# A Nanobody Against the Helical Face of MIF

The nanobody covers a patch of helices and neighbouring loops on macrophage migration inhibitory factor (MIF) from Bacillota, a surface that mixes charged, polar and nonpolar side chains. All structures and binding outcomes here are computed predictions, not measurements.

Target sequence: MPICQLKTNYPMDAAAREALLLDTATTAAELLNKPLAAVMAMLDPCDMRMNGTDDTVFFAEFRYVLPPEFSKEKQAFLDRFADRMLALFRQHTGVDPHRIYMQFTEMARESAWKYTGKD

Starting nanobody: EVQLVESGGGVVQPGGSLRLSCAASGFTFSDNAMYWYRQAAGIERELIAFINIYGAMLYVDSVKGRFTISRDNSENTMYLQMNSLRAEDTGLYYCARIRRDEPSTSKNRLGYLHWGQGTLVTVSS

Structure prediction before any mutation:
């Protein structure tokens, strides 16, 4: 149940937003060894400033349950995750790498609810 | 030096087909998501298809079911197969990738993209 929350002040039309969301979701699914259907991605256009300017900025928060195969190499895994997302955000918005912040928020499995019932 | 060279445009009747190619050089093609844009006369360039490094594809509604984007990383080439062409598909078709050496601003929406020169597609009876 990876959750990707993206915020940027870069203006995009609907097709560009869909491309960013698809690319983010598929990349997160690949990095976390999850099916794409398990990934939720969202994009919040908003007013943003960094260093007194409204030049493009990008903030992303990724909420995830750490795959067990990466438990002994967590920092290396997060570095790879960040490198892929850096390339992705730059490809879609041209954002300066110095104007990107990413927050990686690991969830405990018991804190990551999803519906599993058959109604 | 980054180069993108489109080819395969031409004149075709409505209902016809064309296959566009985008030959890429000067960068690691397999690490880049790729875009097809088109520009009709008097209109801004519009994104029509996208393919990421994992092969995930997106199409705008006006071309879904008619156009197919693909990539061949061993040939550094992206393709656009266009079937069931309509008069409204007429325009210049561009492939694009991010321009790594130019920062974007909130006011220059497409200035960060590296474009090819375009290939003209004309659909007329």
């Amino acid at each position: 149940m990876p959750i990707c929350q993206l915020k940027t002040n870069y203006p995009m039309d609907a097709a560009a937003r869909e491309a960013l969301l698809l690319d983010t979701a598929t990349t997160a699914a690949e990095l976390l060894n999850k099916p794409l259907a398990a990934v939720m991605a969202m994009l919040d256009p908003c007013d943003m400033r960094m260093n007194g300017t409204d030049d493009t900025v990008f903030f992303a928060e990724f909420r995830y349950v750490l795959p067990p195969e990466f438990s002994k190499e967590k920092q290396a895994f997060l570095d790879r995750f960040a490198d892929r997302m850096l390339a992705l955000f730059r490809q879609h918005t041209g954002v300066d790498p110095h104007r990107i912040y990413m927050q990686f928020t690991e969830m405990a499995r018991e804190s990551a609810w999803k519906y599993t019932g058959k109604d | 030096e980054v180069q993108l060279v489109e080819s395969g445009g031409g004149v075709v009747q409505p209902g016809g087909s064309l296959r566009l190619s985008c030959a890429a050089s000067g960068f690691t093609f397999s690490d880049n998501a790729m875009y097809w844009y088109r520009q009709a006369a008097g209109i801004e360039r519009e994104l029509i298809a996208f393919i990421n490094i994992y092969g995930a594809m997106l199409y705008v509604d006006s071309v879904k079911g008619r156009f197919t984007i693909s990539r061949d990383n061993s040939e550094n080439t992206m393709y656009l197969q266009m079937n069931s062409l309509r008069a409204e598909d007429t325009g210049l078709y561009y492939c694009a990738r991010i321009r790594r050496d130019e920062p974007s601003t909130s006011k220059n929406r497409l200035g960060y993209l590296h474009w090819g020169q375009g290939t003209l597609v004309t659909v007329s009876s």

Numbering is sequential along each chain and follows no antibody scheme. Each round mutates the current lead, the best nanobody so far. Mutations always name binder residues, and target residues are marked as such.

## CDR2 and its neighbouring loops

Problem 1. The starting nanobody has no reliable placement on MIF, so its contacts are unknown. What does Y54K+A56M do in CDR2?

Solution. The pair is computed to be unfavorable. Placement remains uncertain, so no contact explains the result.

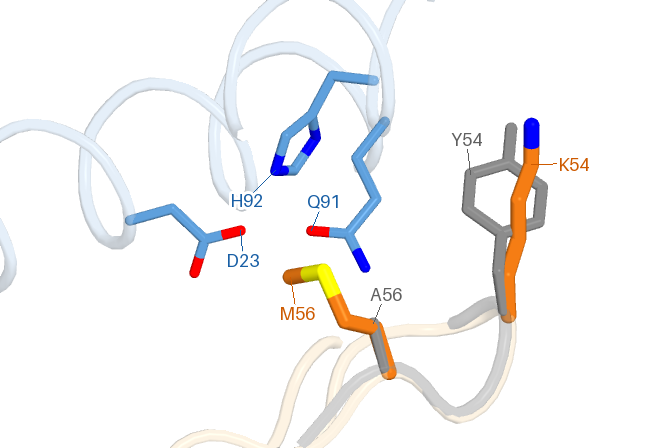
Y54K+A56M near target D23, Q91 and H92, with old side chains gray, new ones orange and target residues blue. Each close-up shows one of several predicted models, with close polar atoms joined by dashes; a bond that most other predictions lack is treated as absent in the text.

Problem 2. How does A56T+Y112H, spanning CDR2 and CDR3, compare with the start?

Solution. It is predicted to be harmful, again with no trustworthy interface to interpret.

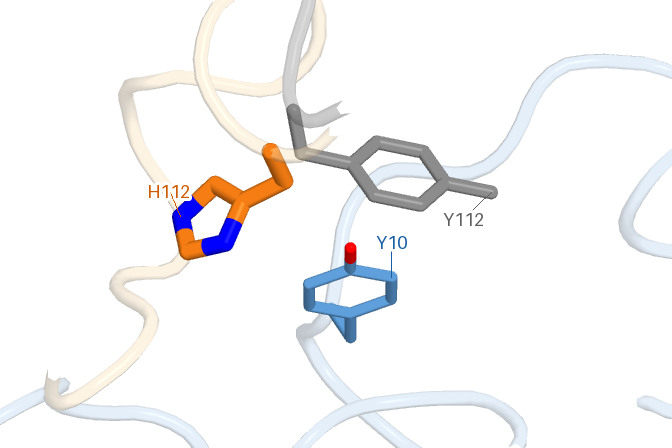
Y112H beside target Y10.

Problem 3. What happens when S106F puts an aromatic ring in CDR3?

Solution. The mutation is predicted to be neutral. The pose stays unresolved, and the start remains the current lead.

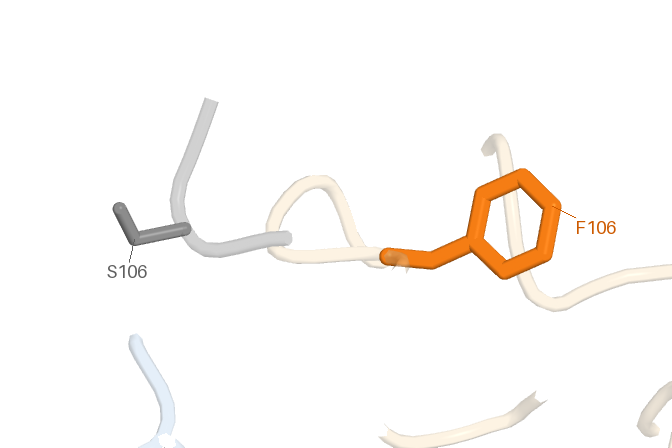
S106F, with no target residue near enough to draw.

Problem 4. N52F trades a small CDR2 amide for a nonpolar ring. What follows?

Solution. The swap is predicted to be deleterious. Added bulk or lost polarity could matter, but neither design offers dependable contacts.

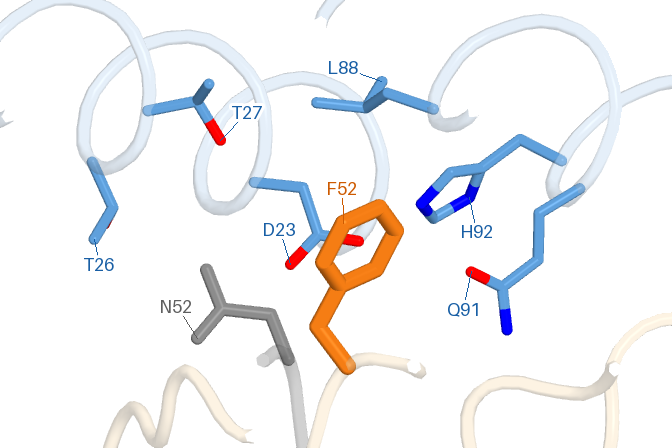
N52F among target D23, T26, T27 and H92.

## CDR1 and CDR3 along the helices

Problem 5. A33R adds a long, positive side chain to CDR1, while I98V shortens one in CDR3. How does A33R+I98V fare?

Solution. It is computed to be strongly favorable and becomes the current lead, now with a well-defined pose. R33 forms a salt bridge with target D23, hydrogen bonds to target T27, and lies against target L88 and Q91, making a backbone hydrogen bond to the latter. V98 also touches target Q91. Charge pairing plausibly anchors the nanobody, although this round cannot separate the two mutations.

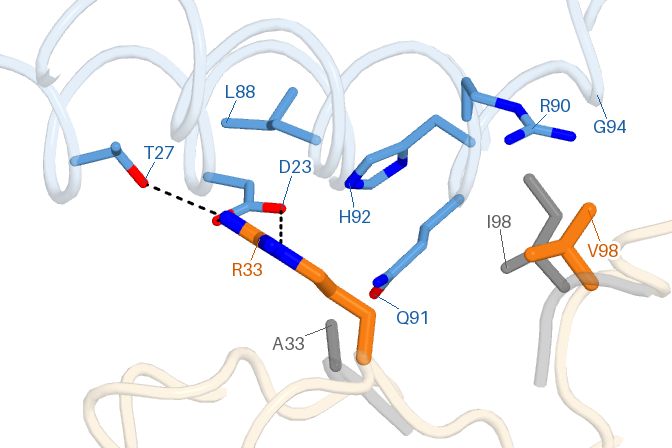
A33R+I98V with target D23, T27, L88 and Q91.

Problem 6. In CDR3, R109 touches target Y10 and P11, with a backbone hydrogen bond to the former. Y112 contacts target Y10, T93 and G94 and hydrogen bonds to the target H92 backbone. What does R109L+Y112F do?

Solution. It is predicted to be very harmful, and the pose becomes uncertain. Both side chains lose polar groups, which may matter at this edge of the site.

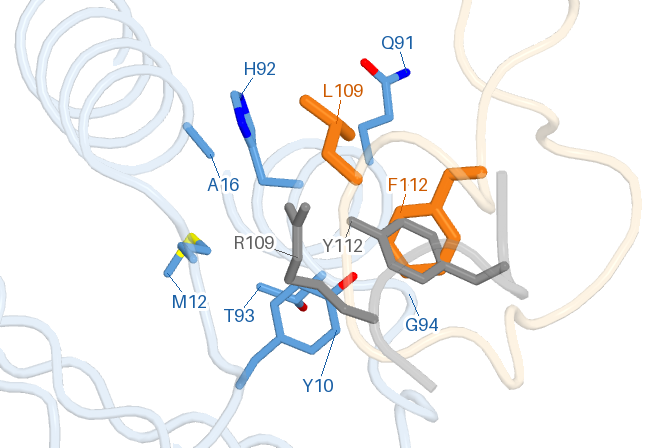
R109L+Y112F near target Y10, H92, T93 and G94.

Problem 7. R33 pairs with target D23, while CDR3's S104 hydrogen bonds to target T56 and the backbones of target T93 and G94. What about R33P+S104G?

Solution. The pair is computed to be unfavorable. P33 touches target D23 and Q91 without a salt bridge, and G104 has no steady partner. The pose shifts: binder Y35 moves from target Q91 to A19, and binder L47 and F50 lose target A15 and A19, respectively. The missing polar bonds probably allow this slide.

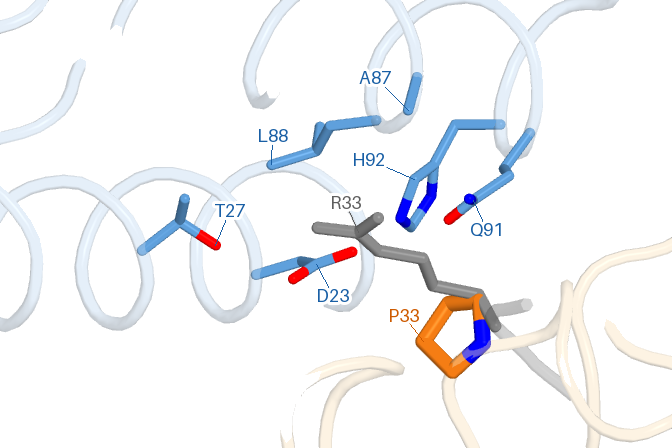
R33P near target D23, T27 and Q91.

## The centre of the helical face

Problem 8. F50 in CDR2 rests against target A19, D23 and H92, and V98 against target Q91. How does F50Y+V98I compare?

Solution. It is predicted to be strongly deleterious, with no reliable placement. Both side chains grow, so crowding is a possible cause.

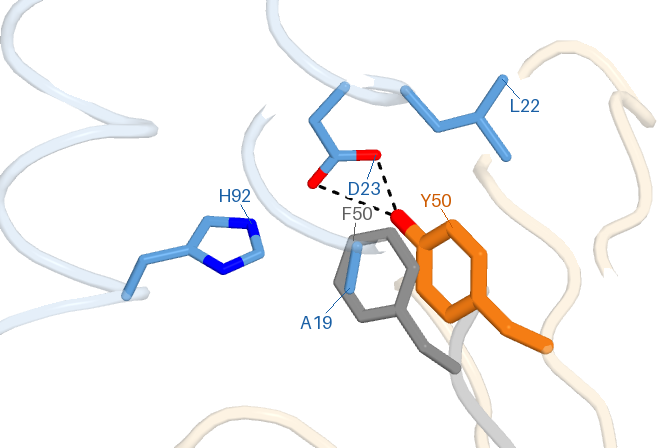
F50Y among target A19, L22, D23 and H92.

Problem 9. R33 links target D23 and Q91, and CDR3's T105 touches target D55. What comes of R33P+T105S?

Solution. This variant is computed to be highly unfavorable. P33 retains only contact with target Q91, S105 has no lasting contact, and binder D31 loses its backbone bond to target Q91. Proline lacks arginine's reach and charge, which likely contributes.

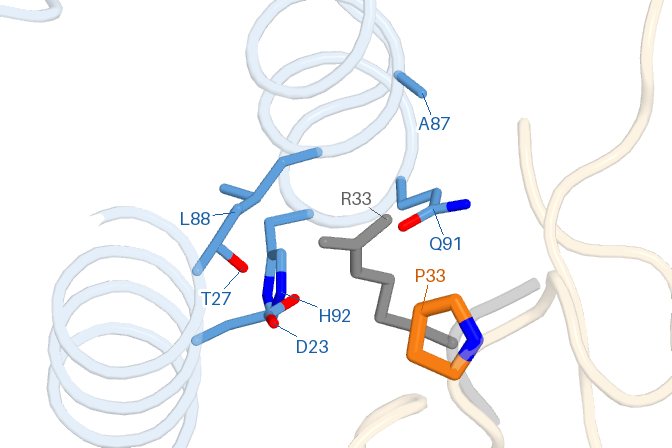
R33P with target D23, L88 and Q91.

Problem 10. In CDR1, D31 bonds to target Q91 through its backbone, and N32 only grazes that residue. What does D31Y+N32Q do?

Solution. It is predicted to be very harmful, leaving the pose unresolved. The old contacts involve little side-chain chemistry and do not explain so large an effect.

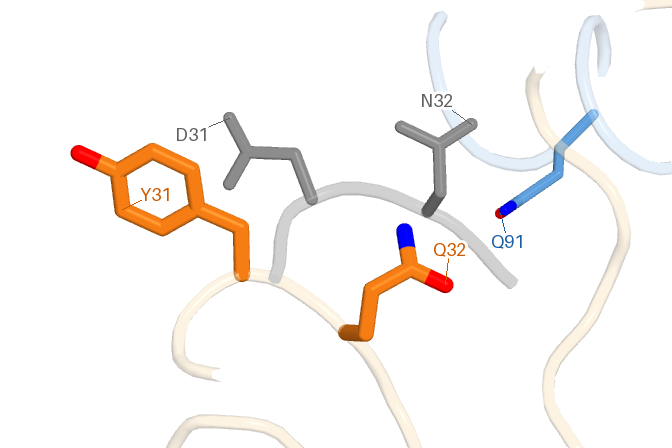
D31Y+N32Q beside target Q91.

Problem 11. What does F50Y do alone, where the ring meets target A19, D23 and H92?

Solution. It is computed to be strongly unfavorable, and the defined pose is lost. One added hydroxyl is enough, perhaps because it lacks room or is buried without a hydrogen-bond partner. This could also account for round 8, leaving the effect of V98I unknown.

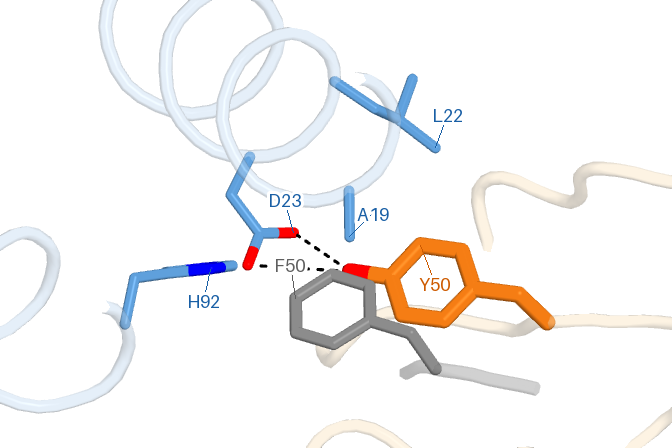
F50Y with target A19, L22, D23 and H92.

## The rim of the site

Problem 12. Y54 lies against target T27 and E30 and hydrogen bonds to target R84. S104 bonds to target T56, T93 and G94. How does Y54N+S104N fare?

Solution. The pair is predicted to be highly deleterious, and placement becomes doubtful. Lost aromatic packing or disturbed CDR3 hydrogen bonds could be responsible.

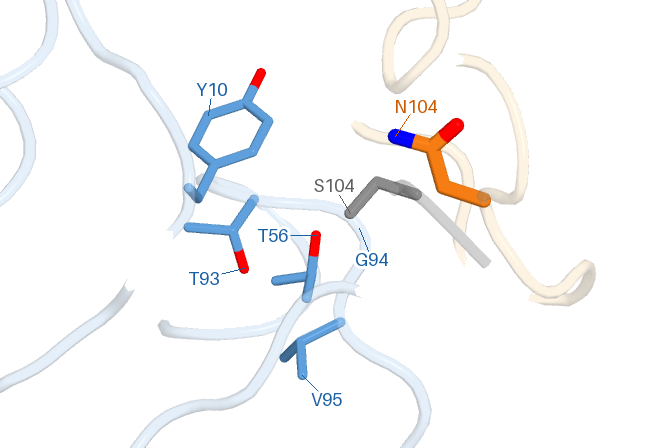
S104N overlaid on the earlier pose, near target T56, T93 and G94.

Problem 13. With R33 bonded to target D23 and T27, and Y54 to target R84, what follows from R33P+Y54F?

Solution. It is predicted to be very harmful, and no dependable pose emerges. Neither new side chain can make those bonds, but their separate costs are unknown.

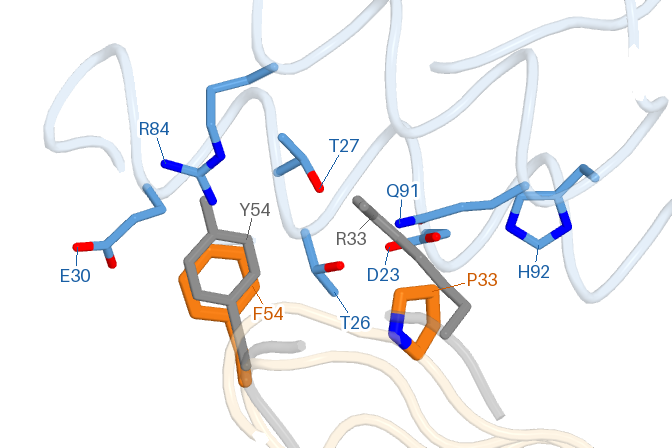
R33P+Y54F near target D23, T27, E30 and R84.

Problem 14. Y112 touches target Y10, T93 and G94 and bonds to the target H92 backbone. What does Y112N do?

Solution. It is predicted to be beneficial and joins the current lead. N112 hydrogen bonds to target Y10, while binder R109 loses its backbone bond there. Binder Y35 gains a hydrogen bond to target H92, and binder V98 and R100 gain contact with target H92 and Q91, respectively. The smaller amide may let the nanobody settle closer to the helix.

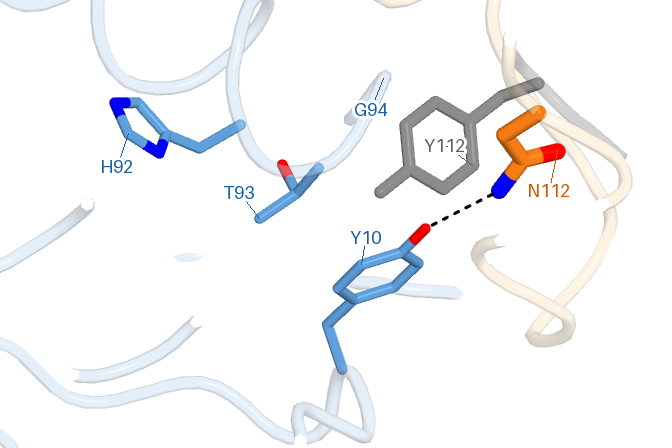
Y112N with target Y10, H92, T93 and G94.

Problem 15. In CDR3, R100 touches target Q91 and bonds through its backbone to target R90. S104 now contacts only target G94, including a bond between backbones. What about R100T+S104R?

Solution. The pair is predicted to be helpful and is carried forward. Both positions keep those contacts, and T100 adds packing against target R90. Moving a positive charge away from that target arginine may ease repulsion, though neither mutation is tested alone.

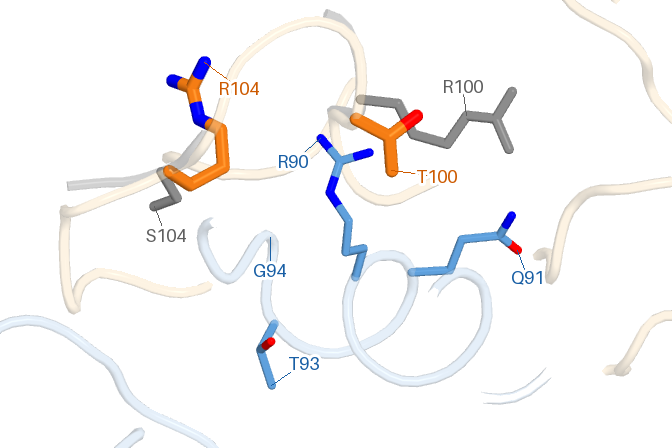
R100T+S104R beside target R90, Q91 and G94.

## CDR1 and CDR2 around target D23

Problem 16. N32 brushes target Q91, while R33 spans target D23, T27, L88 and Q91. How does N32Y+R33P compare?

Solution. It is computed to be strongly unfavorable. Both new residues touch only target Q91, and binder Y35 and R109 lose bonds to the target backbone at Q91 and H92. The added ring apparently cannot offset the missing polar network.

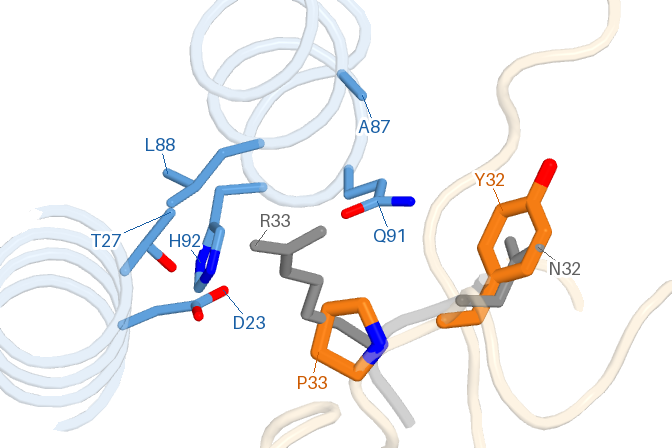
N32Y+R33P near target D23, T27 and Q91.

Problem 17. R33 and F50 both contact target D23. What does R33P+F50Y do?

Solution. It is predicted to be severely deleterious, with no settled pose. This fits the result for F50Y alone, so proline's share is unclear.

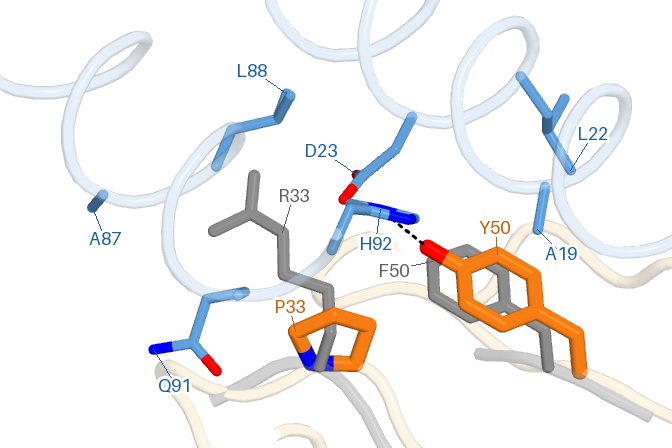
R33P+F50Y among target A19, D23, Q91 and H92.

Problem 18. R33 pairs with target D23, and CDR2's L58 rests against target E18. What comes of R33L+L58N?

Solution. The pair is predicted to be very harmful, and placement is unreliable. Leucine avoids proline's backbone constraints but still cannot form a salt bridge. Lost packing at binder position 58 may also contribute.

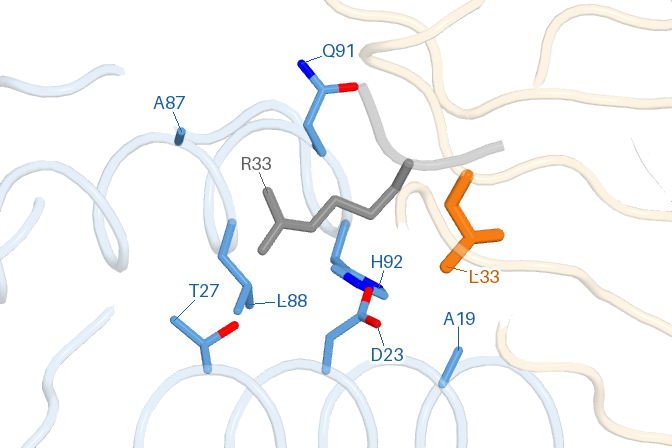
R33L with target D23, T27, L88 and Q91.

## What this surface wants

The best design overall comes from round 15 and carries A33R+I98V+R100T+S104R+Y112N. Together these mutations are computed to be strongly favorable relative to the start, and the interface is modelled with confidence.

Final nanobody: EVQLVESGGGVVQPGGSLRLSCAASGFTFSDNRMYWYRQAAGIERELIAFINIYGAMLYVDSVKGRFTISRDNSENTMYLQMNSLRAEDTGLYYCARVRTDEPRTSKNRLGNLHWGQGTLVTVSS

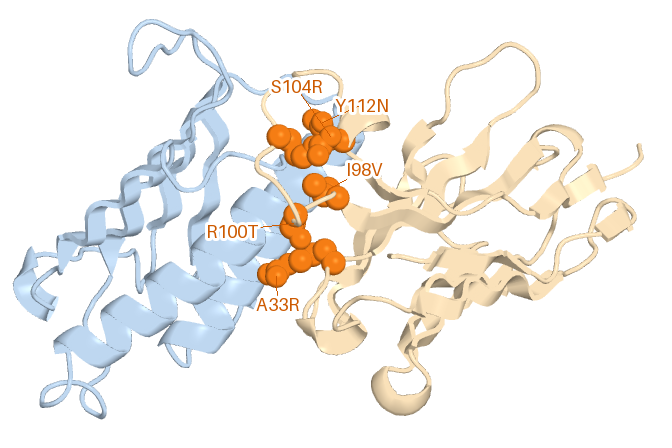
The final complex, with MIF pale blue, the nanobody pale orange and side chains that differ from the start as orange spheres.

The predictions favor a binder that links target D23 on one helix to target Q91 and H92 on another. Arginine at binder position 33 supplies reach and charge. Every variant replacing it fares worse, though each also carries a second mutation. Phenylalanine suits binder position 50, supported in the model by hydrogen bonds from binder Y35 to target Q91 and H92, and from binder N52 to target D23 and T26.

In CDR3, the predictions favor compact side chains near the helix: asparagine at 112 and, with less direct evidence, valine at 98 and threonine at 100. Binder position 104 holds target G94 through its backbone with either serine or arginine.

The clearest predicted liability is a hydroxyl on binder F50. A bulky ring at binder position 52 is also disfavored in the starting design. Paired mutations further caution against proline or leucine at binder position 33, enlarging binder residues 31 and 32 together, and making both binder residues 109 and 112 nonpolar.